Biochemist: Which surface does the nanobody cover on this target, a surface antigen from Oxalobacteraceae?

The target sequence is: MYKKSLKIISAAAVLLLAASSVQAANMRFLDATPITYLKKKDHADLHKAAAAVLDDKKDGESANWTNEGLGNSVRINAEISVANTTNDNATTCRSLTVVLHAKGQDQTLTLPLCKKAAGAWAIEKK

The starting nanobody, numbered sequentially along its chain, is: QVQLVESGGGLVQAGGSLKVSCAASGRTFSDKVAAWFRQAPGKEREFVSGINFAGLTKYADSVKGRFTISRDNTKNTVSLQMDSLKPEDTAVYYCAALPFLALMGITPDSADYWGQGTQVTVSS

Predicted complex (target, then binder):
Amino acid sequence: MYKKSLKIISAAAVLLLAASSVQAANMRFLDATPITYLKKKDHADLHKAAAAVLDDKKDGESANWTNEGLGNSVRINAEISVANTTNDNATTCRSLTVVLHAKGQDQTLTLPLCKKAAGAWAIEKK
Amino acid sequence: QVQLVESGGGLVQAGGSLKVSCAASGRTFSDKVAAWFRQAPGKEREFVSGINFAGLTKYADSVKGRFTISRDNTKNTVSLQMDSLKPEDTAVYYCAALPFLALMGITPDSADYWGQGTQVTVSS
Repeated sequence: MYKKSLKIISAAAVLLLAASSVQAANMRFLDATPITYLKKKDHADLHKAAAAVLDDKKDGESANWTNEGLGNSVRINAEISVANTTNDNATTCRSLTVVLHAKGQDQTLTLPLCKKAAGAWAIEKK
Repeated sequence: QVQLVESGGGLVQAGGSLKVSCAASGRTFSDKVAAWFRQAPGKEREFVSGINFAGLTKYADSVKGRFTISRDNTKNTVSLQMDSLKPEDTAVYYCAALPFLALMGITPDSADYWGQGTQVTVSS
């Protein structure tokens, strides 16, 4: 009986220390953005999803992506969309927008990409 | 102001090995793709290898199995280990920093920043 109560008190003390650790961890996460949580498998899968959107979606359309099942303990979601498609001399260019969600934060990335007829999509800086 | 500085170039015999490194100012590689390009005399600058901040890599077909790209996130550096070198690998090797997702397809036009280059010469 008494040892049960002592274990409960000890668990409460651990929870108080954990709460303090969470506050310190929150201060250290102030500069973290959703992009920083992506791991190798997440990047590989996101690249495939982005390429599929670039190839298959019409301007203004989007697809959802998640890293579920890829082994990352941080759940990351994205909305991937395309706009501003141009075609010139067998080169197609599009604006890709990726909105990342992780740890209660959002991050928006917009990238201009071009593809020559048989080539891969590549970021083109002007 | 971003600075990329290559080092480790030099002269090596065919079949030999060489390691080139790129140091970036600040935390440039923490959220960018780092890449190596090369330019031989009279040729256009071509992609060699790239690595993102999570360790995902890509290689040009001509160097696969011979070159290994790596990064040290604590030192904000990227290195290219070049084994089984051929005279065709002779070029100025350039370090570059590129945007997120650049590993989908890497071209010189993708780069935000360039280094000044380091000469690699492979003799017969």

Structural biologist: It covers a hydrophobic patch where helices meet strands, bordered by charged residues. The binder's CDR3 lies across the patch and along the target's C-terminal stretch, while CDR2 meets the helical edge. All structures and outcomes here are computed, and none has been checked by experiment.

Biochemist: How does L101F+L103I+G105L fare?

Structural biologist: It is disfavored by the calculation, so the start remains the template. In the original CDR3, L101 rests against target L46, H47 and L111, L103 meets H47, and G105 forms a backbone hydrogen bond with target W121. The candidate has no reliable pose. Added bulk may crowd the loop, but no single change can be blamed.

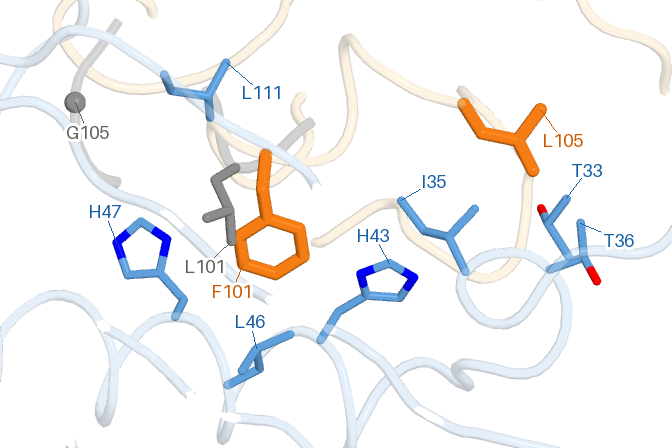
L101F+G105L near target H43, L46, H47 and L111, with old side chains gray, new ones orange and target residues blue. These views use one predicted model apiece and draw its polar contacts as dashes; the description keeps to bonds found in a majority of the models.

Biochemist: What about F100I?

Structural biologist: That change is predicted to be harmful and is dropped. F100 in CDR3 nestles among target I35, L38, H43, L46 and L109, whereas the isoleucine candidate cannot be placed with confidence. Isoleucine is also hydrophobic, so the ring's reach and flat shape probably matter.

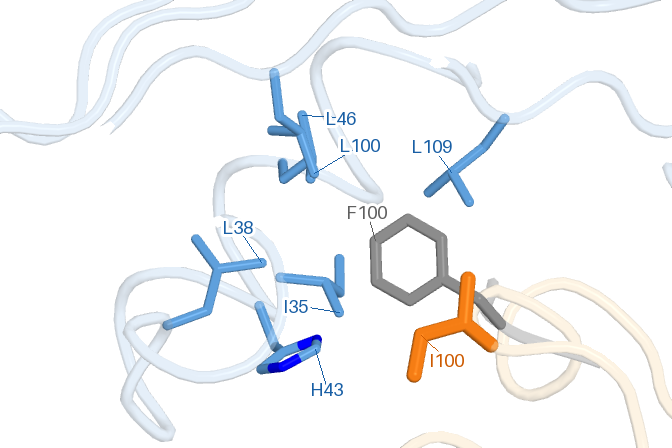
F100I among target I35, L38, H43, L46 and L109.

Biochemist: And D109K?

Structural biologist: The calculation strongly favors it, and it becomes the template. D109 in CDR3 puts a negative charge beside target E124. Lysine instead lies against E124 and keeps the backbone hydrogen bond with target K125, so relief of charge repulsion is the likely explanation. Binder P99 also gains contact with target L111 and K125, while binder L103 eases away from H47.

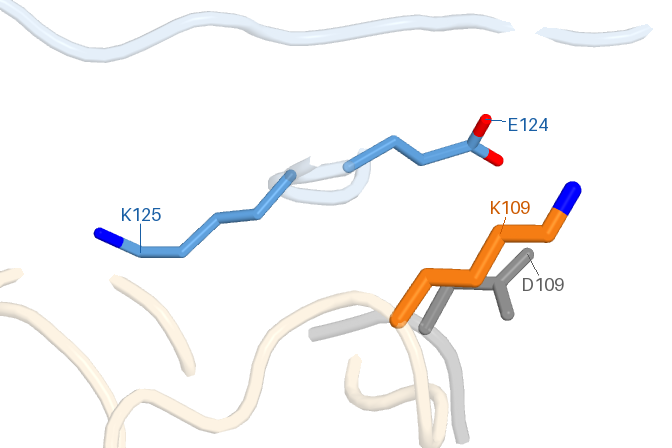
D109K beside target E124 and K125.

Biochemist: What does G105M do?

Structural biologist: It is predicted to be highly deleterious, so glycine stays. G105 bonds to the backbone of target W121, and with methionine no dependable arrangement emerges. Such a close approach may leave little room for a side chain.

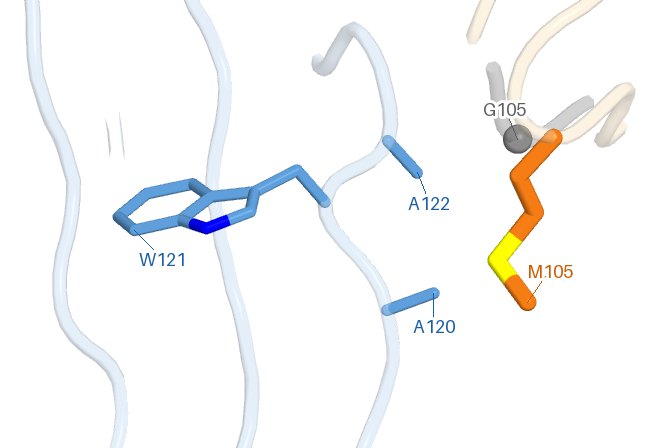
G105M near target A120, W121 and A122.

Biochemist: How about L103P?

Structural biologist: It is strongly disfavored and set aside. L103 only grazes target H47 in this template, so lost packing hardly explains why the candidate's placement becomes uncertain. Proline restricts the backbone and removes an amide hydrogen, which could distort CDR3.

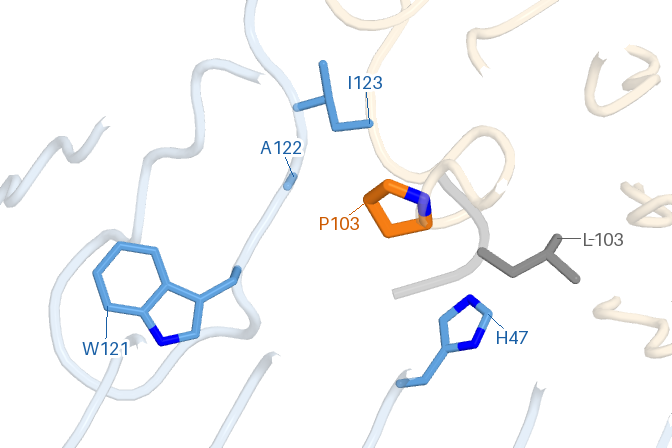
L103P laid onto the template's pose, near target H47, W121 and I123.

Biochemist: And G105S?

Structural biologist: This is predicted to be very harmful, and the template stands. The backbone bond to target W121 gives way to an unreliable pose. Since even small serine is poorly tolerated, the loop may need glycine's backbone freedom as well as its size.

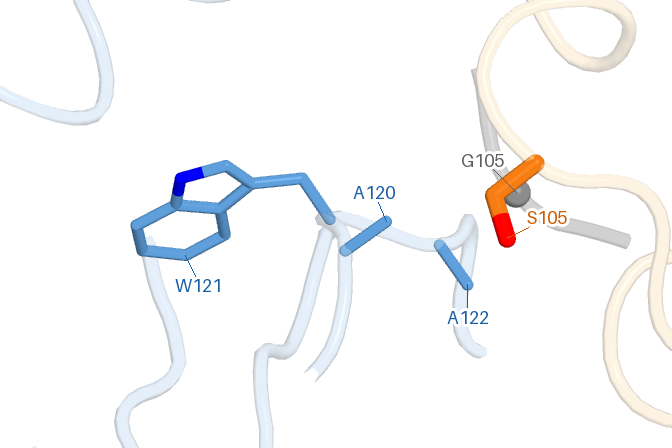
G105S alongside target A120, W121 and A122.

Biochemist: What happens with R27K+L101D+A111G?

Structural biologist: The calculation strongly disfavors the set, and none of it is kept. In the template, R27 in CDR1 brushes target D31, A111 in CDR3 brushes target K125, and binder L101 presses against target H47 and L111. The candidate's contacts are uncertain. Putting a charged aspartate on a hydrophobic surface is a plausible cost, though that change is not isolated.

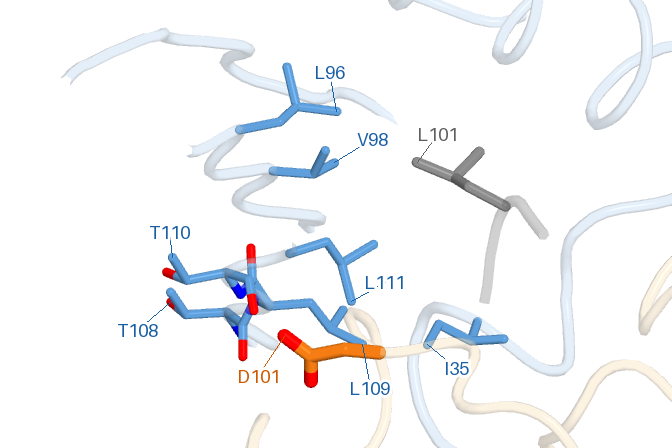
L101D superimposed on the template's pose, with target I35, V98, L109 and L111.

Biochemist: And R27P+L103P+T107V?

Structural biologist: It is predicted to be severely deleterious and is discarded. The original residues make only glancing contacts: R27 with target D31, L103 with H47, and T107, in CDR3, with A122 and I123. No trustworthy pose replaces them. L103P is very harmful alone and could suffice here, leaving the other changes unjudged.

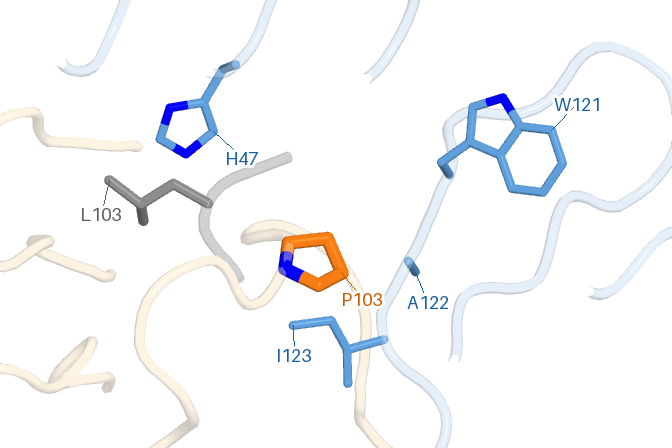
L103P overlaid on the template's pose, beside target H47, A122 and I123.

Biochemist: How does P99H do?

Structural biologist: It is heavily disfavored, so proline remains. P99 in CDR3 fits against target L111, I123 and K125, while the histidine candidate finds no clear position. A larger, more polar ring may fit this spot poorly.

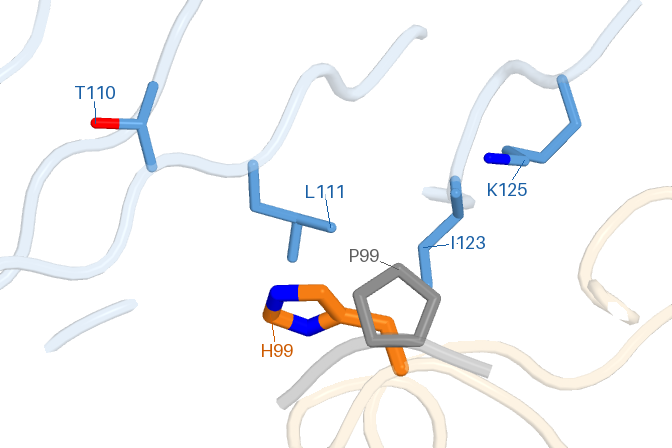
P99H near target L111, I123 and K125.

Biochemist: And P99Y?

Structural biologist: Tyrosine is also predicted to be very harmful and is not adopted. Proline's packing again gives way to an uncertain placement. Both results suggest that its compactness, its constraint on the loop, or both are important.

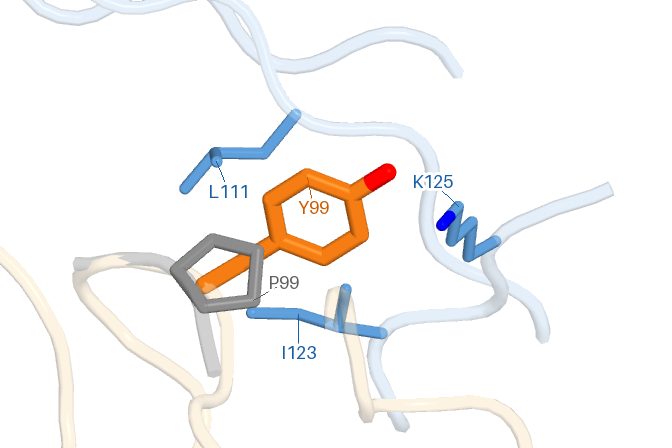
P99Y with target L111, I123 and K125.

Biochemist: What about F53G?

Structural biologist: It is predicted to be highly beneficial, giving a new template. F53 in CDR2 leans on target I35, T36 and H43, whereas glycine makes no lasting contact. Binder A54 also loses its packing with target H43, and binder L101 with H47. These losses do not explain the gain. Perhaps removing the ring relieves crowding or lets CDR2 relax.

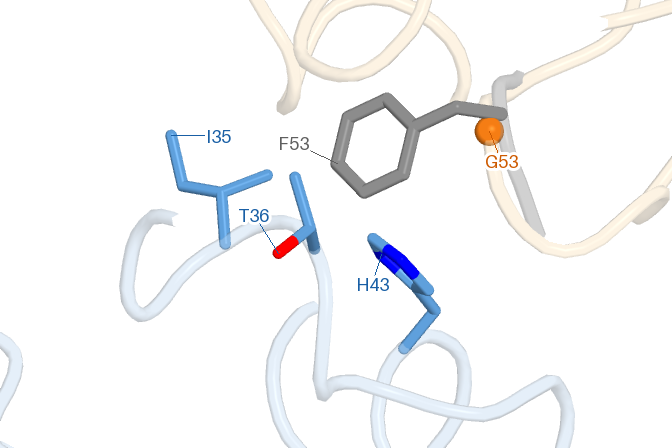
F53G beside target I35, T36 and H43.

Biochemist: How does S30R+L56D+T107S fare?

Structural biologist: The calculation favors it, and all three changes enter the template. In CDR1, S30 skims target D31 and T36, while arginine settles against T36. In CDR2, L56 lightly touches target K40, H43 and H47, while aspartate sits against K40, whose positive charge may suit it. Position 107 stays loosely beside target A122, I123 and E124. Elsewhere, binder D31 gains a hydrogen bond to target Q107, and binder M104 loses its packing with target L113. The credit cannot be assigned to any one change.

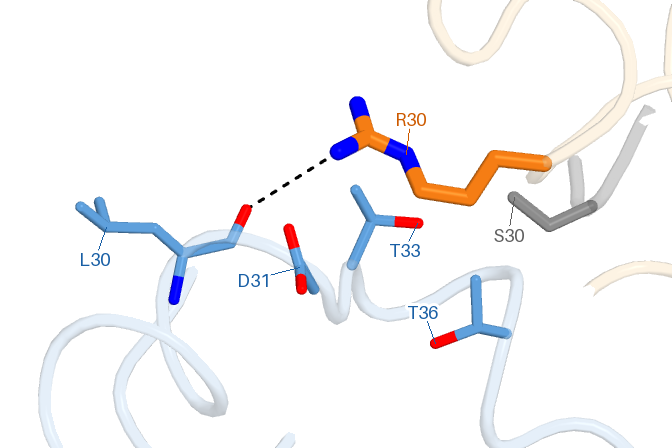
S30R near target L30, D31, T33 and T36.

Biochemist: What does L101W do?

Structural biologist: It is predicted to be strongly deleterious, so leucine is retained. L101 tucks against target L46 and L111, but the tryptophan candidate has no convincing pose. Its double ring is probably too large for that space.

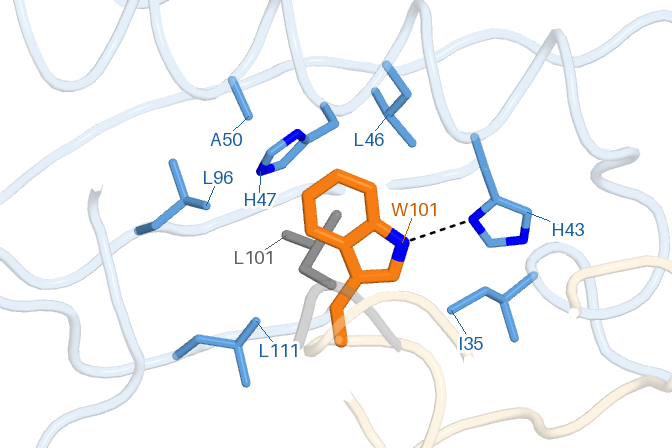
L101W among target L46, H47, A50 and L111.

Biochemist: And F100Y?

Structural biologist: The calculation strongly disfavors it, and phenylalanine stays. Binder F100 now contacts target I35, L38, L46, L100 and L109. Tyrosine trades L46 and L100 for packing and a hydrogen bond with target H43. Binder R30 gains a salt bridge with target D31, but binder A54, D56 and L101 lose their packing with target K39, K40 and L46, respectively. The hydroxyl may shift the ring from its hydrophobic seat, at a cost the new polar bonds do not repay.

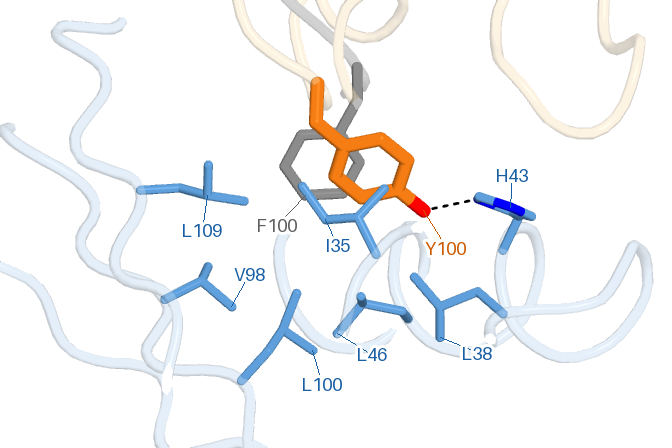
F100Y surrounded by target I35, L38, H43, L46, L100 and L109.

Biochemist: What about M104F+G105Y+D112E?

Structural biologist: These CDR3 changes together are predicted to be very harmful, and the template is unchanged. M104 lies along target H47, A50 and A51, G105 now only skirts W121, A122 and I123, and D112 forms a salt bridge with target K125. The candidate's pose is unresolved. The other results at 105 make G105Y a suspect, although it is not tried alone.

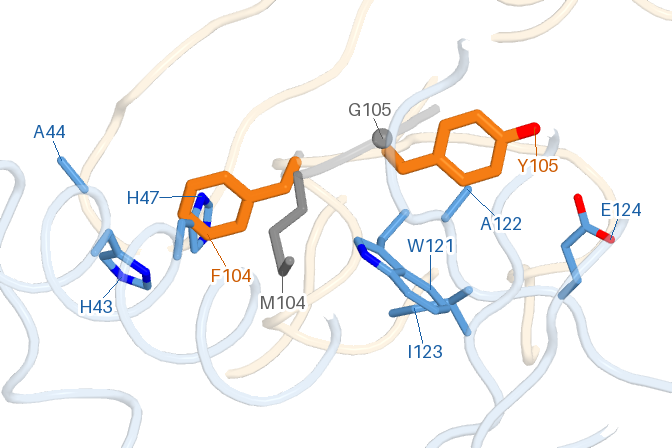
M104F+G105Y laid onto the template's pose, near target H47, W121, A122 and I123.

Biochemist: Which design comes out best overall?

Structural biologist: The one carrying S30R+F53G+L56D+T107S+D109K is strongly favored over the start, with a confidently predicted interface.

Its sequence is: QVQLVESGGGLVQAGGSLKVSCAASGRTFRDKVAAWFRQAPGKEREFVSGINGAGDTKYADSVKGRFTISRDNTKNTVSLQMDSLKPEDTAVYYCAALPFLALMGISPKSADYWGQGTQVTVSS

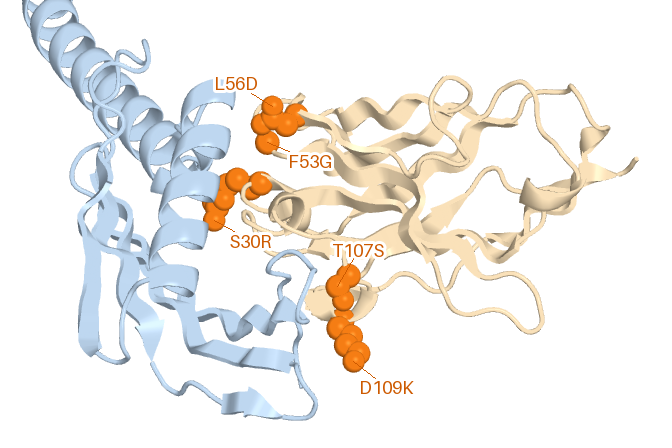
The whole final complex, with the target pale blue, the binder pale orange and side chains that differ from the start as orange spheres.

Biochemist: So what does this target want from a binder?

Structural biologist: The predictions favor a closely fitted hydrophobic CDR3: compact P99 against target L111 and I123, an unsubstituted phenyl ring at 100 in the leucine-rich pocket, and leucine at 101 against target L46 and L111. Binder M104 covers the helix at H47, A50 and A51, though it is never varied alone.

Around that core, they favor complementary charges, most clearly lysine at 109 beside target E124. The modelled interface also pairs binder D112, R27 and D56 with target K125, D31 and K40, respectively, while binder K109 and S110 form backbone hydrogen bonds with target K125 and I123. Glycine is preferred to phenylalanine at binder position 53 and to every alternative tried at 105.

In the binder, the predictions argue against aspartate at 109, proline at 103, large rings at 99 or 101, and isoleucine or tyrosine at 100. Extra contacts alone do not make a candidate more favored.